# Mutations in a nanobody designed against a DUF2958 domain-containing protein

The starting design was a nanobody (VHH) whose CDR3 lay against the strands of its target, a DUF2958 domain-containing protein.

Target sequence: METFELASLLVRQGSEEWPVSFERARLFVIQQYGTFSWYIELDGMQQEALLRRFAESLDIDVSVQAVTVGGKSLSGDGFFHPNPQKRAAAVRGQGELGGYH

Starting design: EVQLVESGGGLVQPGGSLRLSCAASGFTISDNYMSWVRQAPGKGLEWIGRILDSGGTYYNPSLKSLVTISRDNSKNTLYLQMNSLRAEDTATYYCATIVEDSETGRFRYYWGQGTTVTVSS

Here is the predicted structure of the unmutated complex.
């Protein structure tokens, strides 16, 4: 499993986009048993309205653009899974992760 | 240690019904958002629905009439009731959540190993 600390994260849905505010964000890449998956964990989000929007939304498909603390750009599509009470969320990646080597 | 273990999958005929279970340990499901997702063979992930800590439920509109999410807080278990099953509902079904890992104090994304449902005549 490979882990990237994120410096920034942009979440897009349709024509809307949100720069995500977080205390800490990590992107994980898992390659096990011939499979590839990735996901993002978000801690300390201050954007309560954004969390509630997705908690109550029927459409949680998003695209993301992340920059790691090391300067690597990563992008992909996924599902946004919020936990508003805990100020936390995940993006469960779906498909490829652009910029990953 | 946080764990999610899905069960209840199997072979079922078209038109049949099945209830899947997600046994949770290491956290309290009634304090958290819980989700169901599925992945058909060779397809991407599809969101099924979620249950909020308040007990409110939200469903993928294409599945709303076919599924019901519920929980039994005394057993710390999440359920997915599926009815009128079709061949296209053949998939591996996963429950998922974001909860604090008590060992590290960080919020982690957890999902189970999945349980496979095959709808075939």

Nothing was measured in a lab: all structures and outcomes were computed predictions. Numbering is sequential along each chain and follows no antibody scheme.

In CDR3, Ile98 rested on target Ala88, Ala89 and Ala90, Arg108 formed a salt bridge with target Glu41, and Tyr109 lay among target Tyr39, His81, Ala90 and Arg92. In CDR2, Arg50 hydrogen-bonded to the backbone of target Phe54, Ala55 and Ser57, where a helix ends. CDR1 reached target Asn83 and Pro84, while framework Leu45, Trp47 and Trp111 added packing.

## Ile98Leu and Tyr109Phe

The predicted effect of Ile98Leu with Tyr109Phe was unfavorable for binding. Leu98 still covered the target's alanines but lost the backbone hydrogen bond to target Asn83. Phe109 retained the ring packing but, lacking a hydroxyl, lost the hydrogen bond to target Arg92. Either loss could explain the result.

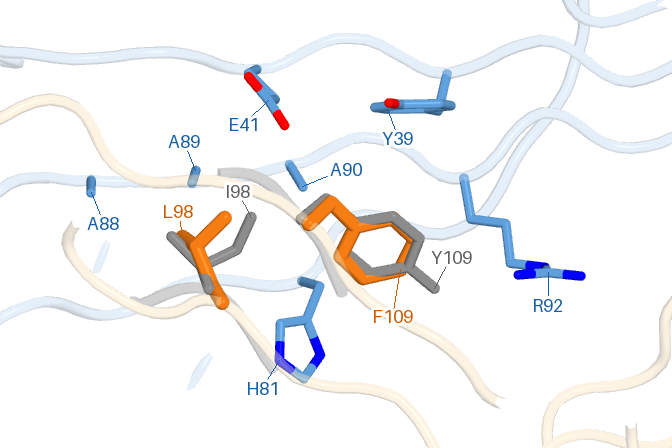
Tyr109Phe and Ile98Leu near target Tyr39, Ala90 and Arg92, with old side chains gray, new ones orange and target residues blue. These views use one predicted model apiece and draw its polar contacts as dashes; the description keeps to bonds found in a majority of the models.

## Arg50Phe, Tyr58Ile and Arg106Gln

The Arg50Phe, Tyr58Ile and Arg106Gln mutant lost predicted affinity and could not be placed reliably. Phenylalanine cannot supply arginine's hydrogen bonds to the helix end, a plausible cause. However, the ring against target Glu56 and the salt bridge from binder Arg106 to target Asp43 were also removed.

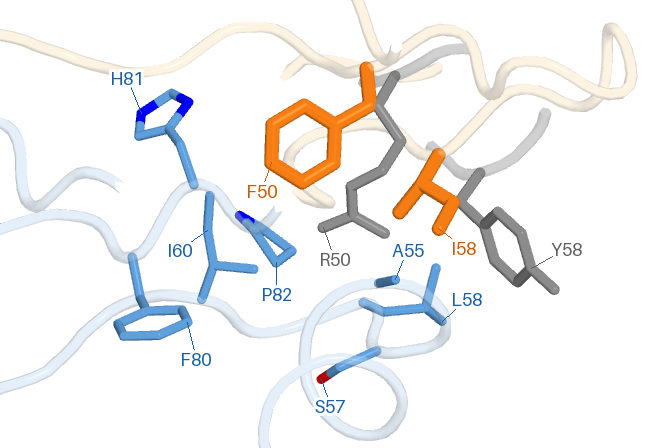
Arg50Phe and Tyr58Ile near target Ala55, Ser57 and Leu58.

## Asp31Gln

Judged against the running best, the Asp31Gln mutant's modelled hold was neither firmer nor looser. Binder Asp31 had only grazed target Gln85 and Lys86, and glutamine just brushed the latter, suggesting that the charge contributed little.

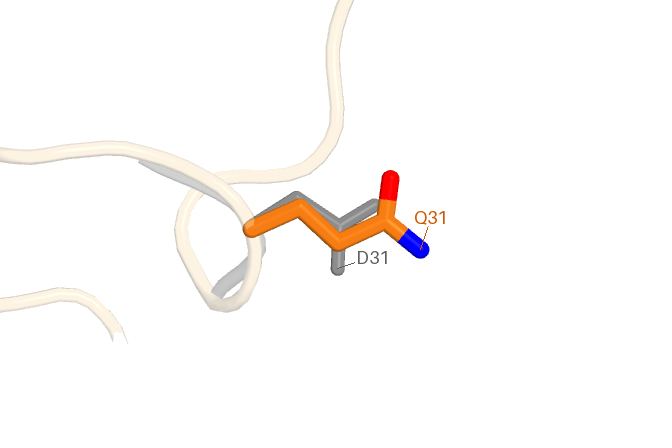
Asp31Gln, with no target residue close enough to draw.

## Tyr109Lys

Tyr109Lys was computed to be strongly unfavorable for binding, and no dependable pose emerged. Lysine removed the ring that had packed between target residues and would bring a positive charge near target Arg92. Both changes probably hurt.

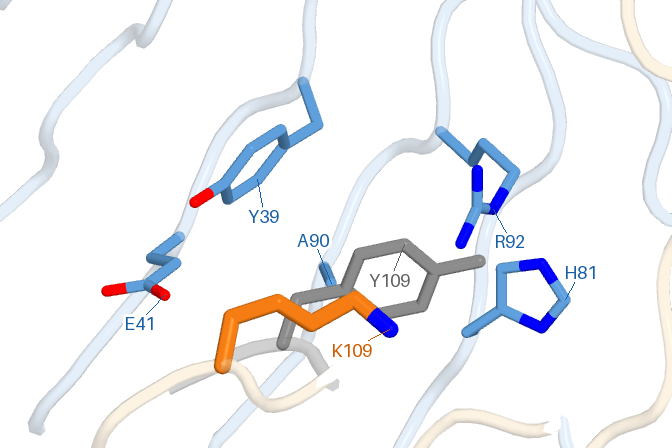
Tyr109Lys among target Tyr39, His81, Ala90 and Arg92.

## Asn32Leu

The Asn32Leu mutant roughly kept its predicted affinity. Leucine gave up the hydrogen bond to target Asn83, but one appeared between binder Ser35 and target His81, perhaps compensating. The mutation was not carried forward.

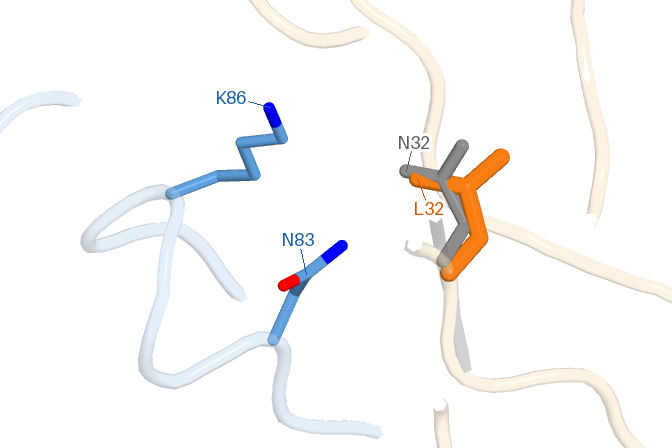
Asn32Leu beside target Asn83 and Lys86.

## Tyr33Arg and Arg106Ser

With Tyr33Arg and Arg106Ser, the modelled hold was far looser, and the binder's placement became uncertain. Binder Tyr33 had lain against target Ala55 and Pro84, nonpolar residues that may suit a charged group poorly. Serine also could not preserve the salt bridge to target Asp43, so the blame could not be assigned.

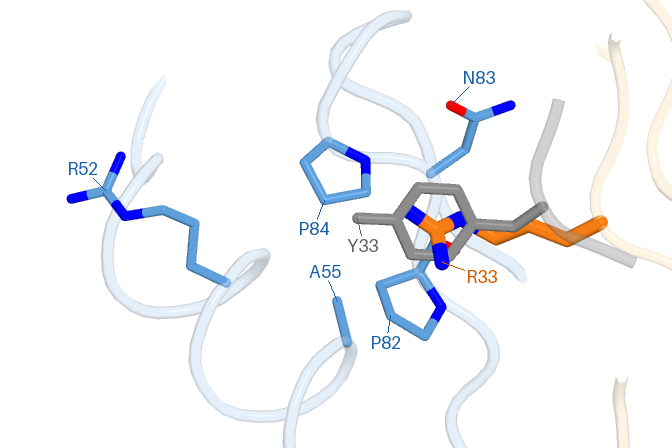
Tyr33Arg near target Arg52, Ala55 and Pro84.

## Ile98Phe and Arg108Lys

The expected effect of Ile98Phe with Arg108Lys was highly unfavorable for binding, leaving no trustworthy complex to inspect. A phenyl ring may be too bulky against the target's alanine stretch, and the shorter lysine may reach target Glu41 less well than arginine.

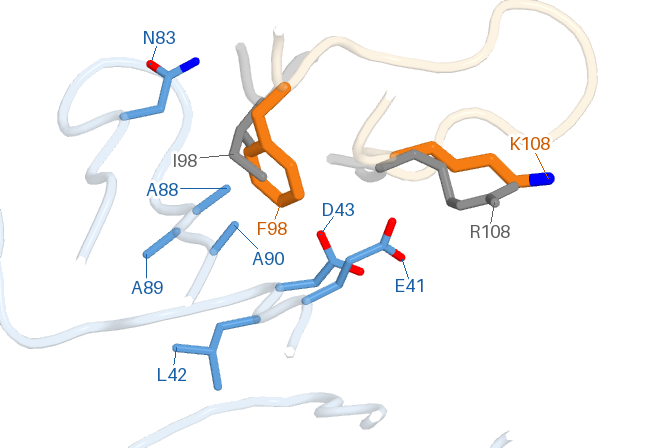
Ile98Phe and Arg108Lys near target Glu41, Ala88 and Ala90.

## Arg106Gly

The Arg106Gly mutant kept about the same predicted affinity. Arginine had paired with target Asp43 while sitting close to target Arg24 and Arg26, so glycine probably removed attraction and repulsion together. Some packing appeared elsewhere, including binder Ile98 against target His81. The starting design remained the running best.

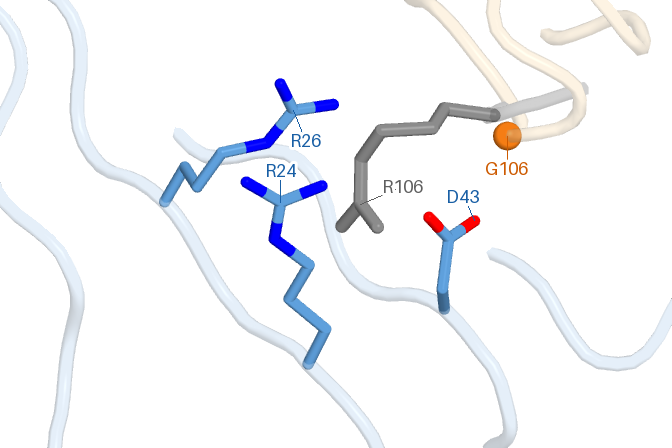
Arg106Gly near target Arg24, Arg26 and Asp43.

## Asp31Glu and Phe107Met

Against the running best, Asp31Glu with Phe107Met gave a far firmer modelled hold, and both were carried forward. Binder Glu31 made no lasting contact. Met107, like phenylalanine, packed against target Asp43, Lys86 and Ala88 and kept the backbone hydrogen bond to Asp43. Flexible methionine may have let CDR3 settle, since binder Tyr109 gained packing against target Glu41, but the contacts hardly explain so large a gain.

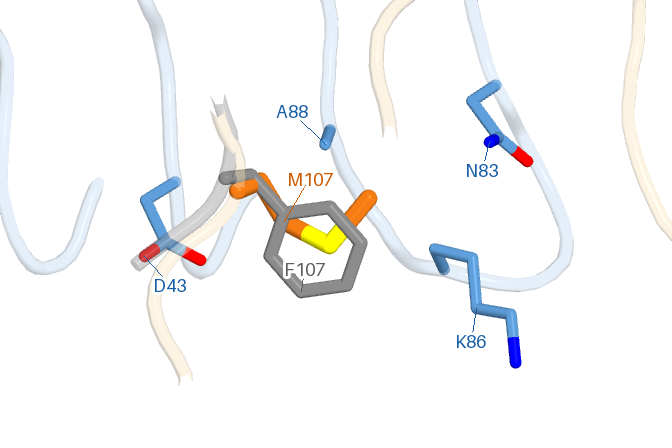
Phe107Met beside target Asp43, Lys86 and Ala88.

## Arg50Val, Asp53Gln and Ile98Tyr

Together, Arg50Val, Asp53Gln and Ile98Tyr were predicted to be very unfavorable for binding, with no reliable arrangement found. Valine cannot replace arginine's bonds to the target backbone, and tyrosine may crowd the alanine stretch. Binder Asp53 had only skimmed target Gln85, making its replacement a less likely cause.

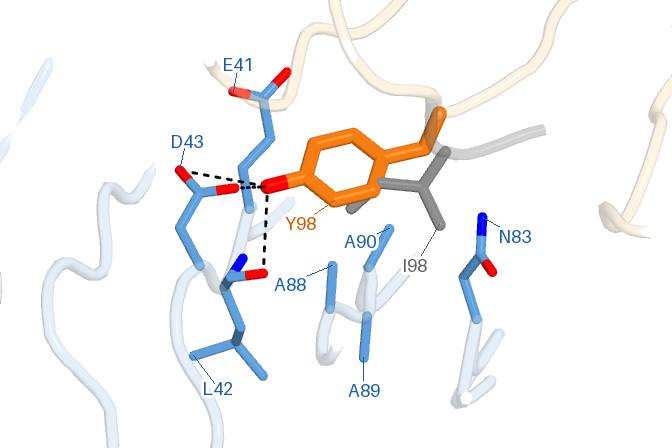
Ile98Tyr near target Asn83, Ala88, Ala89 and Ala90.

## Tyr33Thr, Tyr58Pro and Met107Thr

The Tyr33Thr, Tyr58Pro and Met107Thr mutant gained predicted affinity and became the running best. Thr33 exchanged contact with target Ala55 and Pro84 for packing and a backbone hydrogen bond at target Asn83. Thr107 let go of target Lys86 and Ala88 but hydrogen-bonded to Asp43 through its side chain. Pro58 largely lost the packing against target Glu56 and Leu58.

Elsewhere, binder Asp53 gained a salt bridge to target Arg52, while binder Tyr109 lost its packing against target His81. Small polar threonines plausibly suit these polar partners, though neither was tested alone.

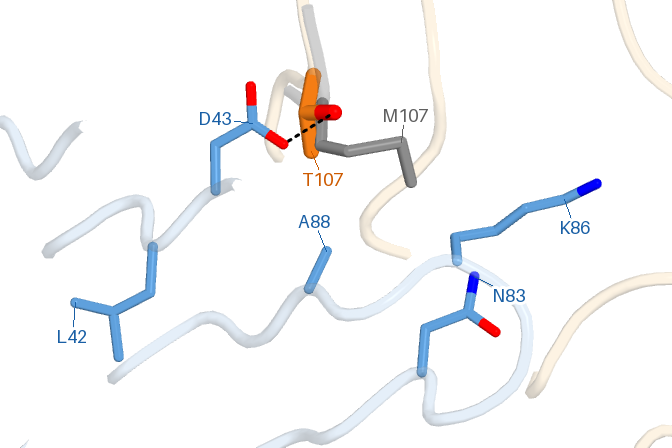
Met107Thr near target Asp43, Lys86 and Ala88.

## Pro58Tyr

Judged against the running best, the Pro58Tyr mutant's predicted hold was firmer, and the reversion was kept. The restored ring again lay against target Glu56 and Leu58. Binder Thr33 gained a hydrogen bond to target Gln85, while the salt bridge to target Arg52 disappeared. Proline had apparently been a cost that the two threonines together outweighed.

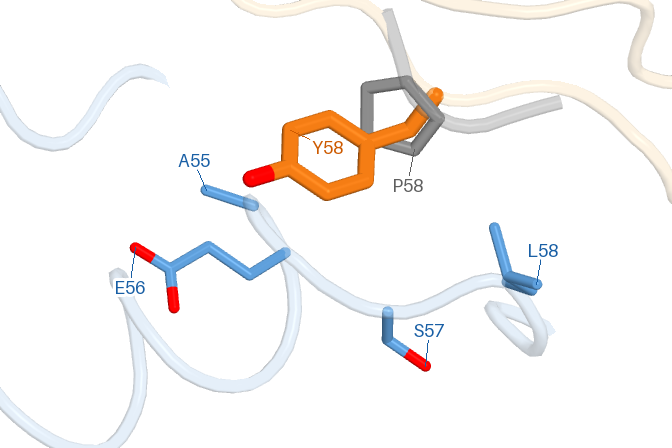
Pro58Tyr beside target Glu56 and Leu58.

## Arg106Leu

The computed effect of Arg106Leu was neutral for binding, and it was not adopted. By now binder Arg106 had no salt bridge and sat near the like charge of target Arg26. Leucine removed that repulsion but scarcely reached target Arg24, and the bond from binder Thr33 to target Gln85 was lost.

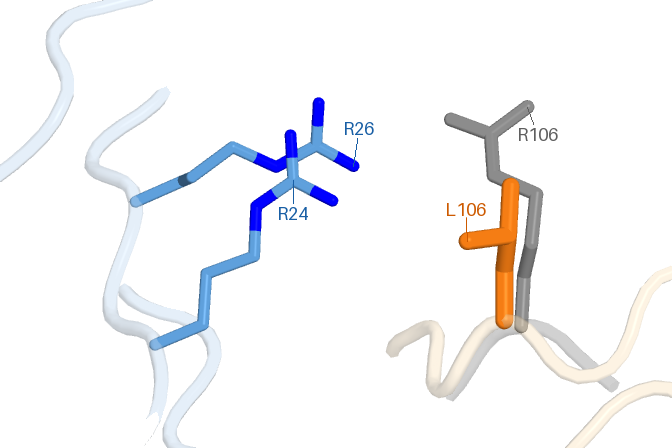
Arg106Leu near target Arg24 and Arg26.

## Tyr59Ile and Tyr109Ser

The Tyr59Ile and Tyr109Ser mutant suffered a large loss of predicted affinity. Binder position 59 only brushed target Leu58 either way. Ser109 kept the backbone bond to target Glu41 but no longer reached target Ala90 or Arg92, and binder Trp111 lost its packing against target Tyr39. The missing ring at 109 was the likelier cause.

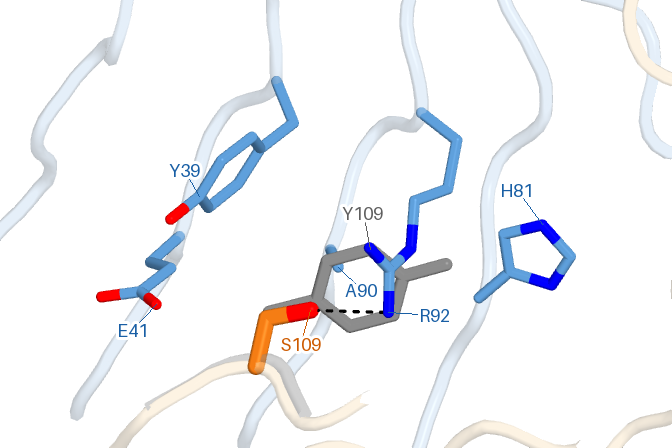
Tyr109Ser among target Tyr39, Glu41, Ala90 and Arg92.

## Tyr58Leu, Ile98Leu and Tyr109Leu

With Tyr58Leu, Ile98Leu and Tyr109Leu, the expected hold was far looser, and the pose was unresolved. Leucine offers neither the flat face that met target Glu56 and Leu58 nor the hydroxyl that bonded to target Arg92, and it branches differently from isoleucine. Hydrophobicity alone seemed insufficient at one or more of these sites.

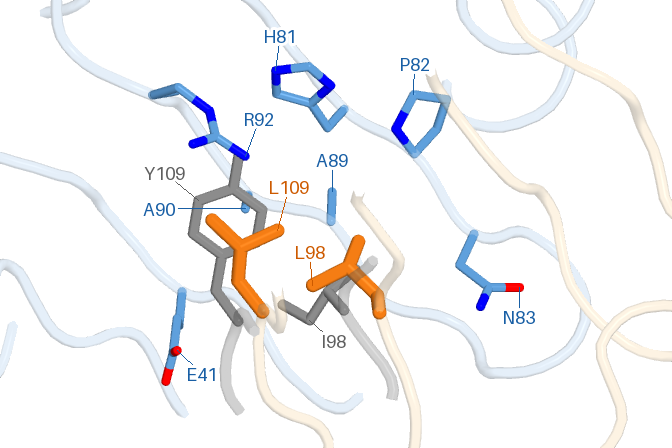
Ile98Leu and Tyr109Leu near target Glu41, Asn83, Ala90 and Arg92.

## Arg108Trp

Arg108Trp was predicted to be strongly unfavorable for binding. The salt bridge to target Glu41 vanished, and the indole made only glancing contact with target Arg26, Phe28 and Glu41. Binder Thr33 also lost its bond to target Gln85. Pairing with the glutamate was apparently worth more than relief from the nearby positive charge of target Arg26.

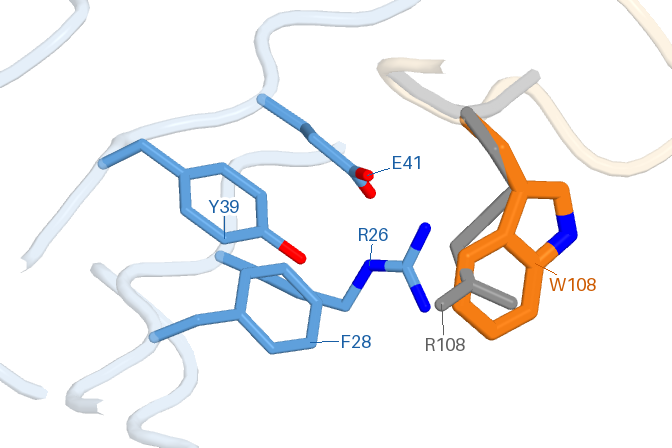
Arg108Trp near target Arg26, Phe28 and Glu41.

## Asp53Tyr, Arg106Trp and Arg108Trp

The Asp53Tyr, Arg106Trp and Arg108Trp mutant fell sharply in predicted affinity. Tyr53 retained contact with target Gln85, Trp106 leaned on target Arg24, and Trp108 covered target Arg26, Phe28 and Glu41. The added aromatic packing seemingly could not replace the lost salt bridge to Glu41 and hydrogen bond to Gln85.

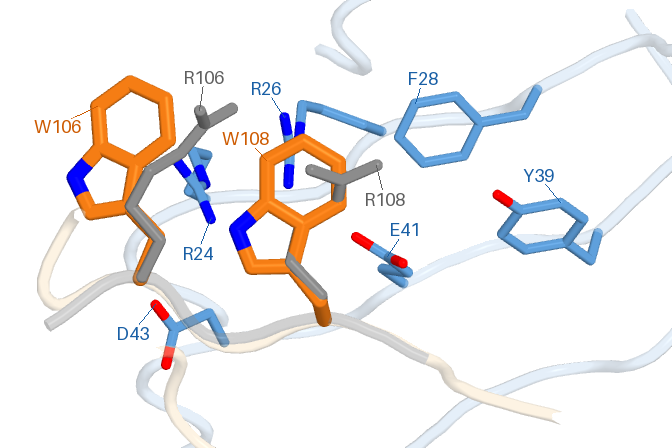
Arg108Trp and Arg106Trp near target Arg24, Arg26, Phe28 and Glu41.

## Tyr58Phe and Arg108Pro

Compared with the running best, Tyr58Phe with Arg108Pro gave a far looser modelled hold. Phe58 still packed against target Glu56 but not target Leu58. Pro108 hardly met target Glu41, and although binder Arg106 took over that salt bridge, binder Thr33 lost its bonds to target Asn83 and Gln85. Proline may have distorted CDR3, but its effect was not isolated.

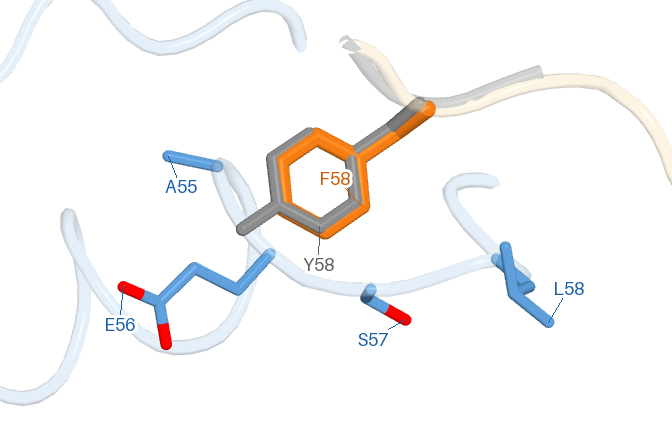
Tyr58Phe beside target Glu56 and Leu58.

## The overall best: Asp31Glu, Tyr33Thr and Phe107Thr

The best design was the one produced by the Pro58Tyr reversion. Its interface was confidently modelled, and its predicted binding was far better than that of the start.

Final design: EVQLVESGGGLVQPGGSLRLSCAASGFTISENTMSWVRQAPGKGLEWIGRILDSGGTYYNPSLKSLVTISRDNSKNTLYLQMNSLRAEDTATYYCATIVEDSETGRTRYYWGQGTTVTVSS

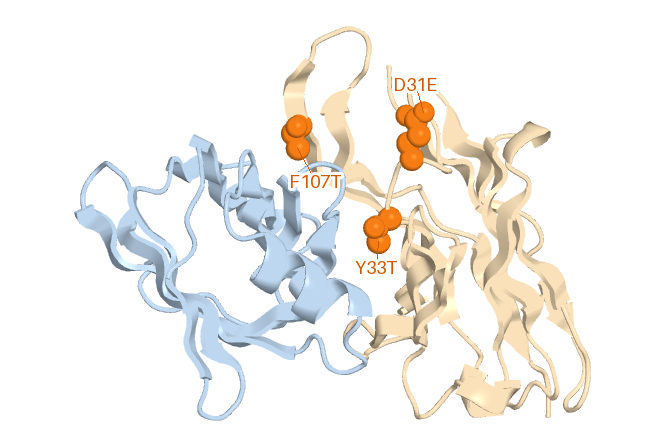
The final complex, with the target pale blue, the binder pale orange and the Asp31Glu, Tyr33Thr and Phe107Thr side chains as orange spheres.

## What this target wants from a binder

The predictions favored a CDR3 anchored on the target's strands: tyrosine at 109, with its ring against target Tyr39 and Ala90 and its hydroxyl toward Arg92; arginine at 108 for target Glu41; and isoleucine at 98 over the alanines. At the helix end, they favored binder Arg50 for backbone hydrogen bonds and Tyr58 for packing. The evidence for positions 50 and 98 came only from combined mutations.

Threonines at binder positions 33 and 107 were favored as a pair, facing target Asn83 and Asp43. Positions 31, 32 and 106 tolerated the single mutations tried, with no predicted gain. The predictions argued against replacing Tyr109, trading the charge at 108 for bulk, and placing aromatics at 98, hydrophobic residues at 50 or proline at 58.